# A nanobody against a Saganbacteria nuclease-like domain

The target is a Phage-Barnase-EndoU-ColicinE5/D-RelE like nuclease 2 domain-containing protein from Saganbacteria.

Target sequence: MVKHYKTVFGEKIYLTDDNWRHVVERHPEVETYLSKIEEVLKLPDFVKLSRRDSSVHLYYKFYHEVYKGKYILVVVNNSKKYISTIFITDKIKLGETIWIKK

Starting nanobody (VHH): QVQLVETGGGLVQAGGSLRLSCVASGGIDDFLNVGWFRQAPGKERDFVAGIVLDNDSTYYQDSVKGRFTISRDNAKNTVYLQMNSLKPEDTAVYYCKAARPGDDESDDSNEVWGRGTLVTVSS

The predicted pose of the binder on its target:
């Protein structure tokens, strides 16, 4: 099954079954929060460019209920329009902020 | 500093069983998950099984479902891989990995890996 999401920028991006399997293999705790991915992409707290690859967009949203307060980070390959990985973090990378919630 | 040490590897006949242990020195309270990976000669390291430390949810590669079981003992800071009905294609070096909350661009940045333990399954 392939799921698609619309981002805060209006872009359509995809999560394939293969990508999801790879996410769960590396970050199995994310499976509990699959239902939040749509919200992270549509209503992020902020979006950053990756310093390593400017085609990669980093969508951050904070959740008090996720491990007593952590971000869910959705990593998007914006040139190929797919989610490359998803994980839980308390660290925010340096890099250009390209969108921020008001 | 957390270090992971795998034990329990060895030579076993096809159809046999082994139990691998991954012992964490320094505790695993900061970690979200522990997983087992394996690398056969000439191949990339491949996922075998994982466990989420918060709720004990488990995940398996399709080829090992029903044969392998991941579990843990919090009192001993130890994660186990029970391997039953072993096949020659299970021959590999088995690695334990523990992961903290991740970095935005690298799946490896908050990961700790053990040195591995060799499992050889003879036909």
């Amino acid at each position: 099954m392939v799921k698609h999401y619309k981002t805060v920028f209006g872009e359509k991006i995809y999560l394939t079954d293969d990508n999801w399997r790879h996410v769960v293999e590396r970050h199995p705790e994310v499976e509990t929060y699959l239902s939040k991915i749509e919200e992270v992409l549509k209503l992020p707290d902020f979006v950053k460019l990756s310093r390593r690859d400017s085609s990669v967009h980093l969508y951050y949203k904070f959740y008090h209920e996720v491990y007593k307060g952590k971000y869910i980070l959705v990593v998007v390959n914006n040139s190929k329009k797919y989610i490359s990985t998803i994980f839980i973090t308390d660290k925010i990378k340096l890099g250009e902020t390209i969108w921020i919630k008001k | 500093q957390v270090q992971l040490v795998e034990t329990g590897g060895g030579l076993v006949q096809a159809g046999g069983s082994l139990r691998l242990s991954c012992v964490a020195s320094g505790g695993i309270d900061d970690f979200l998950n522990v997983g087992w990976f394996r690398q056969a000669p000439g191949k990339e390291r491949d996922f075998v099984a994982g466990i989420v430390l918060d709720n004990d949810s488990t995940y398996y590669q399709d080829s090992v479902k029903g044969r392998f079981t991941i579990s843990r003992d919090n009192a001993k800071n130890t994660v186990y891989l029970q391997m039953n009905s072993l096949k020659p294609e299970d021959t590999a070096v088995y690695y334990c990995k523990a992961a903290r909350p991740g970095d935005d661009e690298s799946d490896d940045s908050n990961e700790v890996w053990g040195r591995g333990t060799l499992v050889t399954v003879s036909s």

Numbering is sequential along each chain. All structures and binding effects here are computed predictions, not experimental findings.

The site has two neighboring parts. The nanobody's CDR1, CDR2 and framework F47 meet a helical stretch of the target around V24, E25, P28, E29 and E31, along with its loop residue Y67. The acidic CDR3 reaches the target's strands at L58, I88 and T89, and its basic residues R26, R52 and K93. Substitutions are always in the nanobody, and each step is compared with the best design so far.

## CDR3 and the target's strands

Step 1 makes G102P and D103E in CDR3, and the design ranks higher. The glycine hydrogen-bonded through its backbone to target I88 and T89. Proline, lacking an amide hydrogen, keeps only the T89 bond but lays its ring against target H27 and F87. E103 trades the salt bridge to target K93 for packing on K91. Nearby, binder S106 gains a hydrogen bond to target R52, and binder D107 settles against target H27 and T85. A stiffer, better-seated loop may explain the gain, though neither substitution is tested alone. Both carry forward.

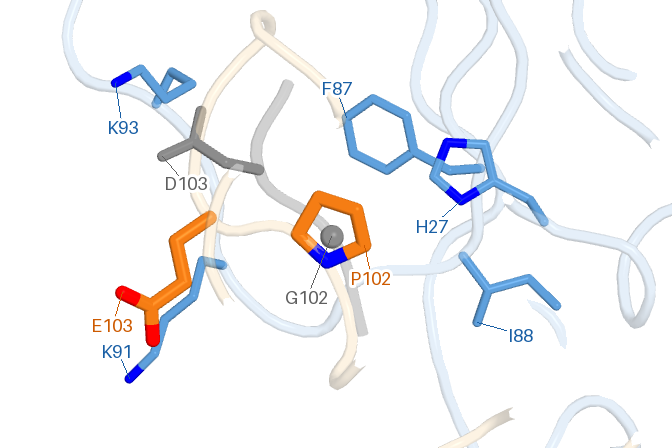
G102P and D103E near target H27, F87, I88, K91 and K93, with old side chains gray, new ones orange and target residues blue. Throughout, dashed lines are the polar contacts of just the one model drawn; the text follows the consensus of the predictions, so the two can differ.

Step 2 tries D104L, S106D and D107A in CDR3, and predicted affinity falls sharply. No reliable pose emerges, so only the former contacts can be read. D104 lay against target K93, S106 bonded to target R52, and D107 paired with target R26 while hydrogen-bonding to H27 and T85 beside F87. Alanine can supply none of these polar interactions. The step 1 design stays.

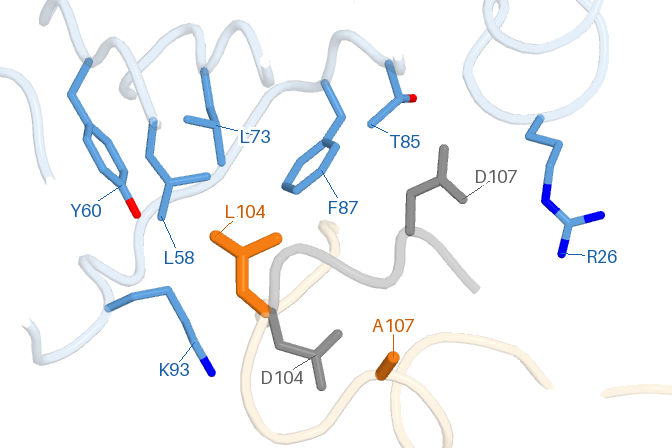
D107A and D104L laid onto the earlier pose, near target R26, T85, F87 and K93.

Step 3 combines N33D in CDR1 with P102F and E105V in CDR3. It ranks far lower, with no dependable placement. N33 hydrogen-bonded to target E29 and the R26 backbone, and aspartate would put like charges together. Phenylalanine may crowd the proline's place at target H27 and F87, while valine cannot keep E105's hydrogen bond to target S50.

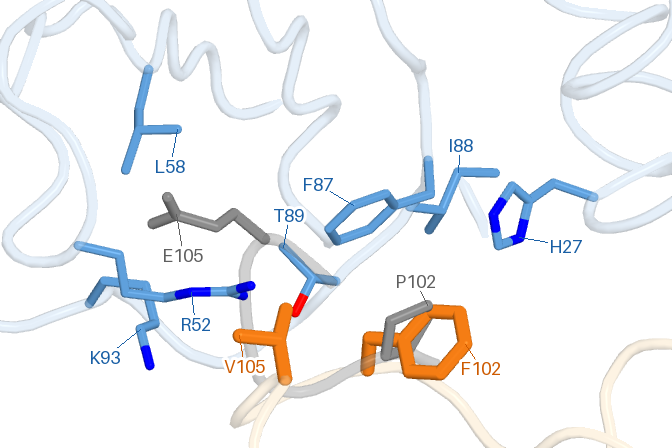
E105V and P102F laid onto the earlier pose, near target H27, R52, L58 and F87.

With D54E in CDR2 and P102S and E103L in CDR3, step 4 is expected to reduce affinity greatly. E54 adds a hydrogen bond to target Y67, and L103 still meets target K91. Serine keeps the backbone bond to target T89 but gives up the packing on H27 and F87. Binder D107 also loses its bonds to target R26 and H27, and binder E105 leaves target R52, suggesting that CDR3 has loosened.

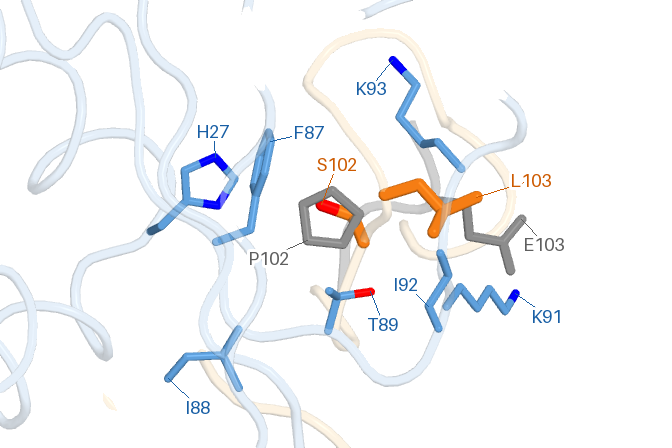
P102S and E103L near target H27, F87, T89 and K91.

Step 5 brings N33Y, D54S and P102T, one in each CDR. Predicted binding is much weaker, and the pose is uncertain. Tyrosine may be too large for the asparagine's spot by target P28 and E29. Serine offers target Y67 less surface than aspartate did, and threonine lacks the ring that rested on target H27 and F87.

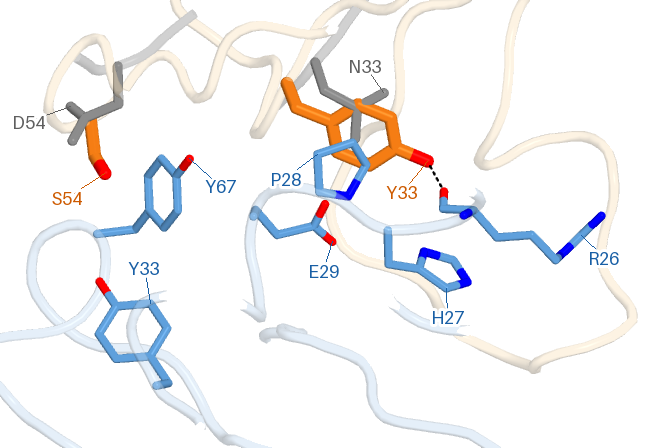
N33Y and D54S near target R26, P28, E29 and Y67.

Step 6, with D54R in CDR2 and E105Y and D107N in CDR3, ranks far lower. R54 still lies against target Y67. Y105 exchanges the glutamate's contacts at target S50 and R52 for a hydrophobic patch of V56, L58, V75 and F87. However, N107 holds no lasting contact, and binder P102 leaves target H27. Asparagine is nearly aspartate's shape, so the missing charge opposite target R26 is a plausible cause.

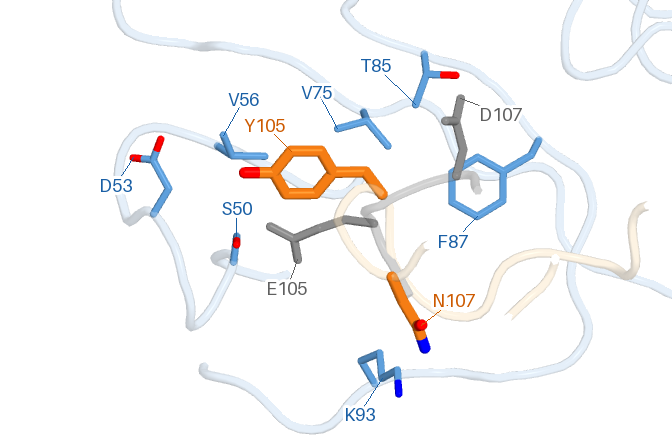
E105Y and D107N near target S50, V56, V75, T85 and F87.

Step 7 introduces D54L in CDR2 with E103Y and D107Y in CDR3, and predicted affinity drops steeply. The model cannot place this variant with confidence. Carboxylates that faced target Y67, K91 and R26 all become neutral, bulkier groups, probably a poor match for the basic surface around CDR3.

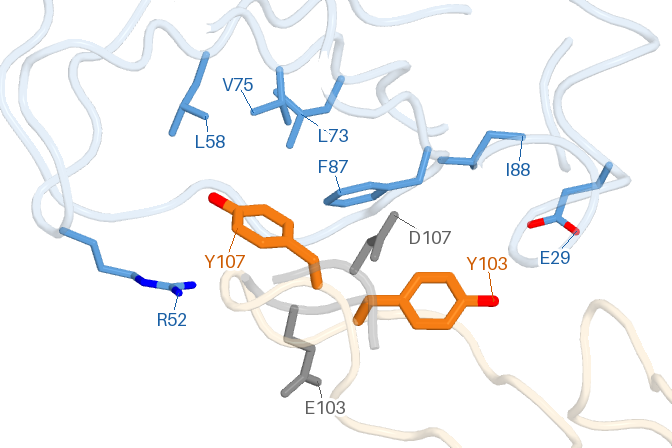
D107Y and E103Y laid onto the earlier pose, with target R52, L58, V75 and F87.

For step 8, P101V, E103W and D107N in CDR3, predicted binding is far weaker. P101 only grazed target I88 and T89 but may help shape the loop. Tryptophan removes an acid beside target K91, and asparagine cannot form the salt bridge to target R26. Without a trustworthy pose, these effects cannot be separated.

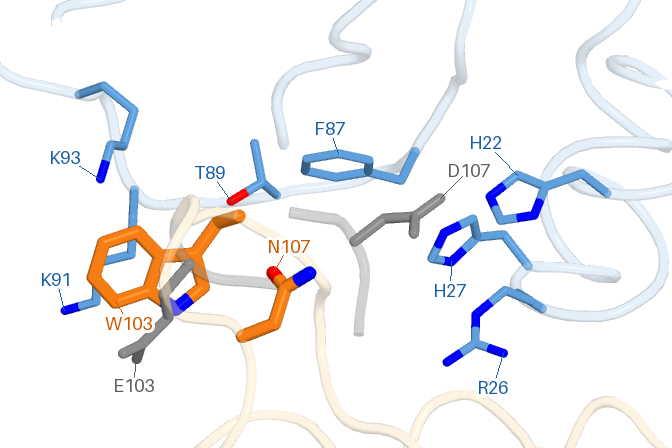
D107N and E103W laid onto the earlier pose, near target R26, H27, F87 and K91.

Step 9 makes K97D, D104F and D107S in CDR3 and ranks much lower, leaving the binding mode unresolved. K97 was only marginally in contact with target E25 and R26, so the effect of reversing its charge is unclear. Phenylalanine removes an acid near target K93, and serine is short and uncharged for bridging target R26, H27 and T85.

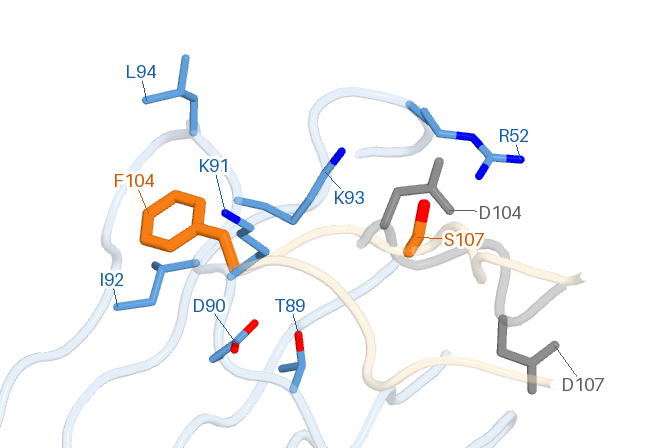
D107S and D104F laid onto the earlier pose, with target R52, T89, K91 and K93.

## CDR1, CDR2 and the contacts around the helices

Step 10 pairs V52N in CDR2 with D107K in CDR3, which is expected to reduce affinity severely. No convincing complex results. A polar amide replaces the valine that rested on target P28 and E29, and lysine would face target R26 with a like charge, the more obvious liability.

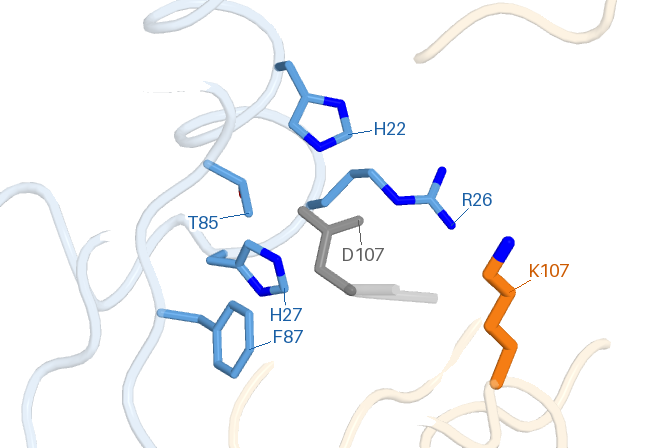
D107K laid onto the earlier pose, near target R26, H27, T85 and F87.

In step 11, Y59L in CDR2 joins P101Y and S106W in CDR3, and predicted affinity falls a long way. Y59 spanned target V24, P28 and E31 and hydrogen-bonded to E31, whereas leucine reaches only V24. Y101 gains packing on target K70 and I88, and W106 replaces a hydrogen bond to target R52 with packing on R52 and D53. Binder E105 moves from target R52 toward V75, and binder D107 loses its packing on target H27 and its bond to T85. The added bulk may disturb CDR3's polar anchors.

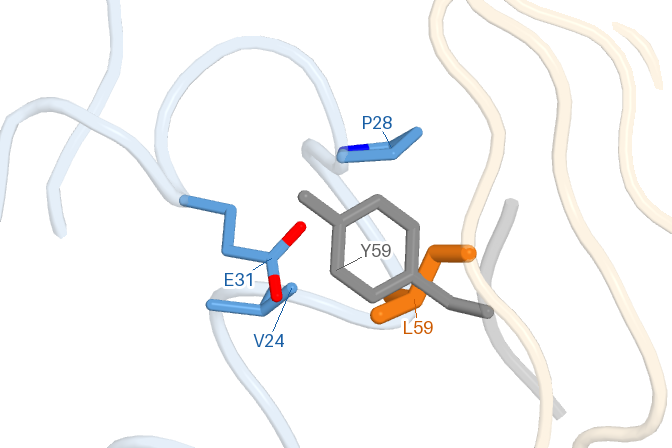
Y59L near target V24, P28 and E31.

Step 12 makes N33L in CDR1 and Y59F in CDR2, and the variant ranks far lower. Leucine still touches target E29 but cannot hydrogen-bond to it or to the R26 backbone. F59, without a hydroxyl, leaves target V24 and E31 and meets P28, E29 and Y67. The whole nanobody shifts: its L32 leaves target E29 and Y67, its framework F37 and F47 meet target P28, and its E44 comes unfavorably close to target E25. The lost polar groups may have helped set the register.

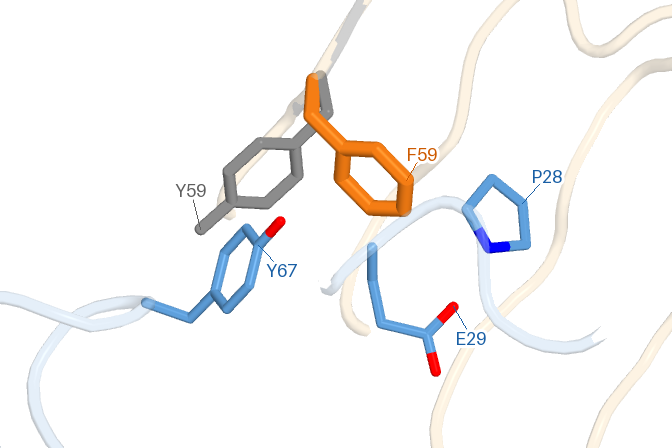
Y59F near target P28, E29 and Y67, with the old binder laid onto the new pose.

Step 13 returns to CDR3 with D104F and D107Y. Predicted binding is much weaker, with no secure pose. Aromatic rings replace the acids that faced target K93 and R26, again suggesting that bulk is no substitute for charge here.

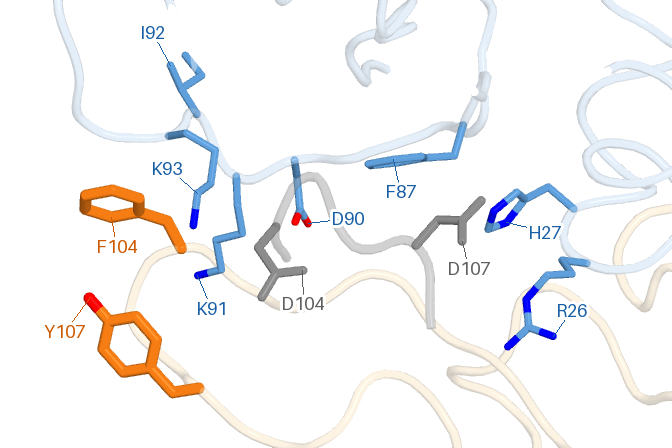
D107Y and D104F laid onto the earlier pose, near target R26, H27, F87 and K93.

Step 14 tests N33Y, V52L and K97I, one per CDR, and ranks far lower. N33 and V52 both lay against the target's P28–E29 stretch, which larger residues could crowd, while isoleucine removes a charge at the fringe of target E25 and R26. The pose is too uncertain to confirm a clash.

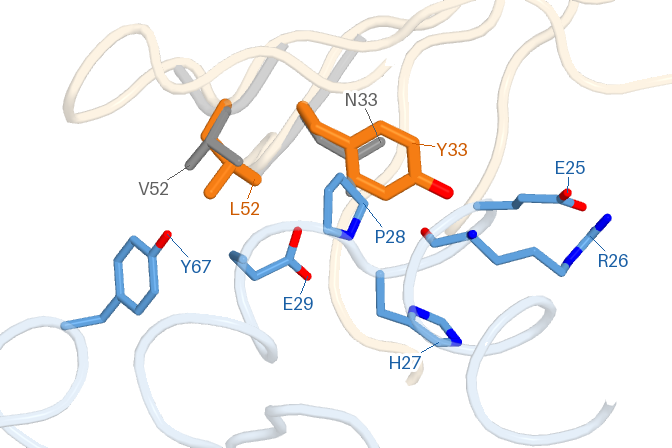
N33Y and V52L laid onto the earlier pose, near target R26, P28, E29 and Y67.

Step 15 combines N55R in CDR2 with P102L and D107N in CDR3, and predicted affinity falls markedly. N55 hardly reached target T32, whereas arginine hydrogen-bonds to it and to the E29 backbone. L102 keeps target F87 and T89 and restores the backbone bond to I88, but leaves H27. Binder D54 gains a bond to target Y67, and binder Y59 loses its bond to target E31. N107 merely brushes target F87, and binder K97 now sits near the like-charged target R26. Losing the aspartate's network probably outweighs the new bonds.

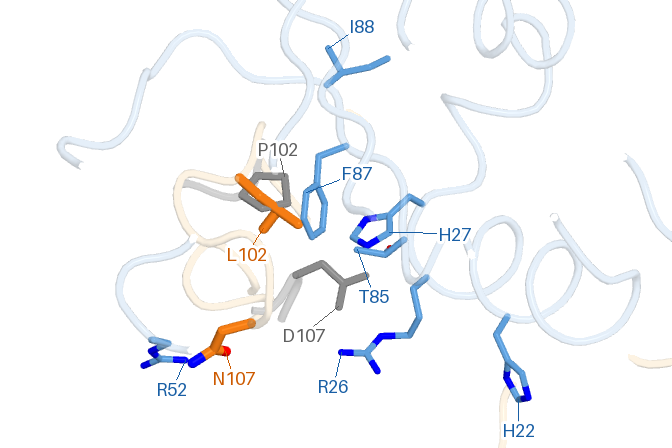
P102L and D107N near target R26, H27, T85, F87 and I88.

## The CDR loops around target P28 and Y67

Step 16 makes I28L, V52G and S106N, one in each CDR, and predicted binding is stronger. Neither isoleucine nor leucine at 28 makes lasting contact. Glycine gives up the valine's packing on target P28 and E29, only skimming E29 and Y67, and N106 packs on target R52 where serine hydrogen-bonded. Binder L32 moves off target E29 to meet K70 and I88, and bonds through its backbone to Y67. Hydrogen bonds from binder Y59 to target E31 and binder P102 to target T89 are lost. Removing the valine may let the loops reseat, but no substitution is isolated. All three carry forward into the new best design so far.

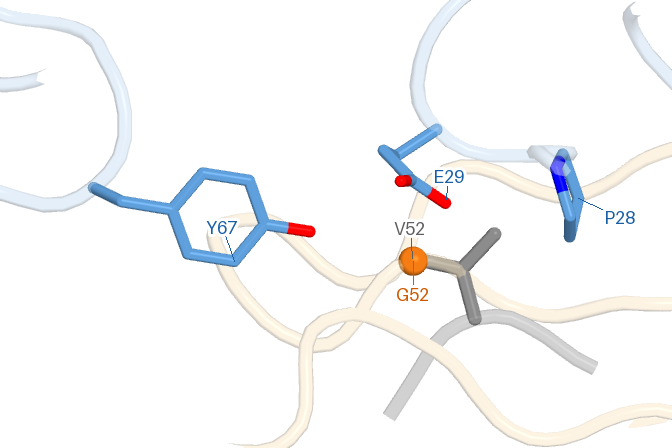
V52G near target P28, E29 and Y67.

Step 17, G50Y in CDR2 with P102E and N106Y in CDR3, ranks far lower and yields no reliable pose. G50 sat just within reach of target P28, where tyrosine may not fit. Glutamate puts a charge where proline met the rings of target H27 and F87, and Y106 adds bulk at target R52.

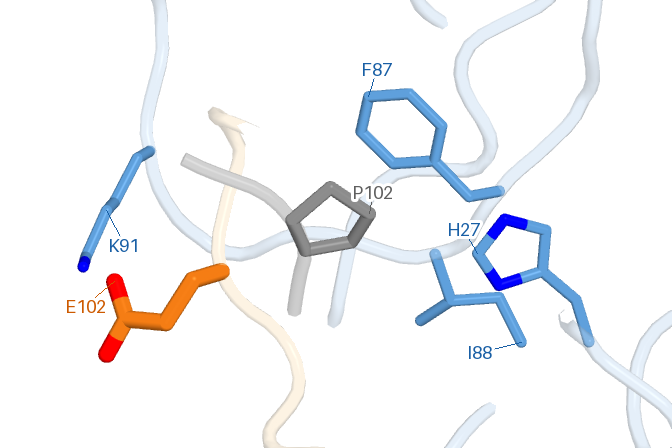
P102E laid onto the earlier pose, near target H27, F87, I88 and K91.

Step 18 makes L53P and D54I in CDR2 and is expected to reduce affinity greatly, with the placement unresolved. L53 had little contact with target Y67, but proline could distort the loop. D54 by now hydrogen-bonds to target Y33 and the Y67 backbone, which isoleucine's side chain cannot do.

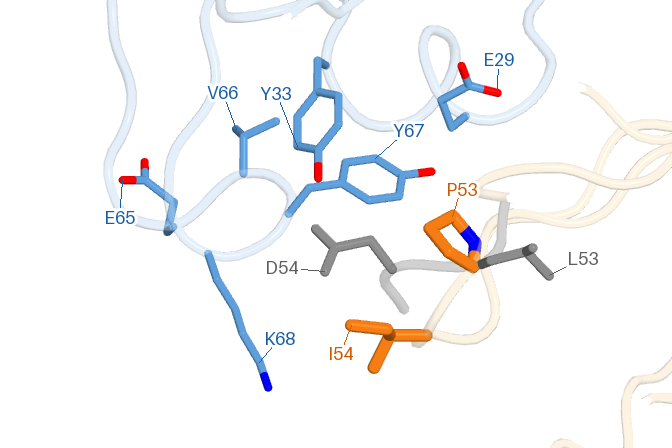
D54I and L53P laid onto the earlier pose, near target Y33, V66, Y67 and K68.

## What this target wants from a binder

The best design overall is that of step 16, carrying I28L, V52G, G102P, D103E and S106N. It ranks far higher than the start, and its interface is confidently predicted.

Final sequence: QVQLVETGGGLVQAGGSLRLSCVASGGLDDFLNVGWFRQAPGKERDFVAGIGLDNDSTYYQDSVKGRFTISRDNAKNTVYLQMNSLKPEDTAVYYCKAARPPEDENDDSNEVWGRGTLVTVSS

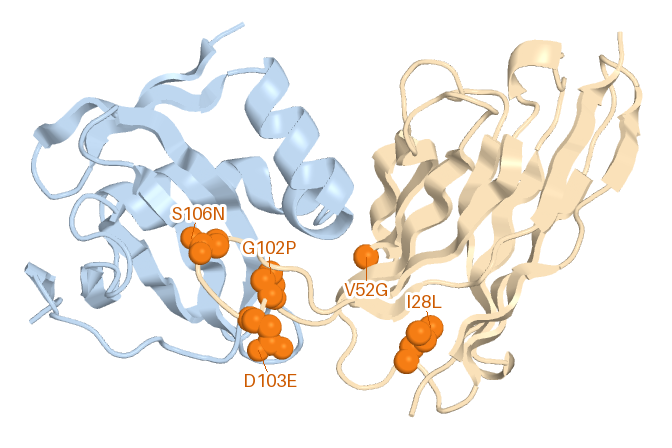
The whole final complex, with the target pale blue, the binder pale orange and side chains that differ from the start as orange spheres.

The predictions favor an acidic, well-seated CDR3. Binder D107 looks central, pairing with target R26 and hydrogen-bonding to H27 and T85. Every design that replaces it ranks far lower, although other substitutions always accompany the change. The favored loop also has proline at 102 against target H27 and F87, aspartate at 104 paired with target R52, and glutamate at 105 bonded to target S50 and packed on L58 and V75.

Around the helices, the predictions favor hydrophobic L32 against target Y67, K70 and I88, a small amide at 33 for target E29, and aspartate at 54 for target Y33 and the Y67 backbone. Binder Y59 covers target V24 and E31, binder S57 bonds to target T32, and framework F47 rests on target E25. Glycines at binder 50 and 52 may leave useful room beside target P28.

The predictions argue against neutralizing or reversing CDR3's acids, adding bulk near target P28, and trading hydrogen-bonding side chains for hydrophobic ones. New contacts elsewhere do not appear to make up for a disturbed anchor at target R26.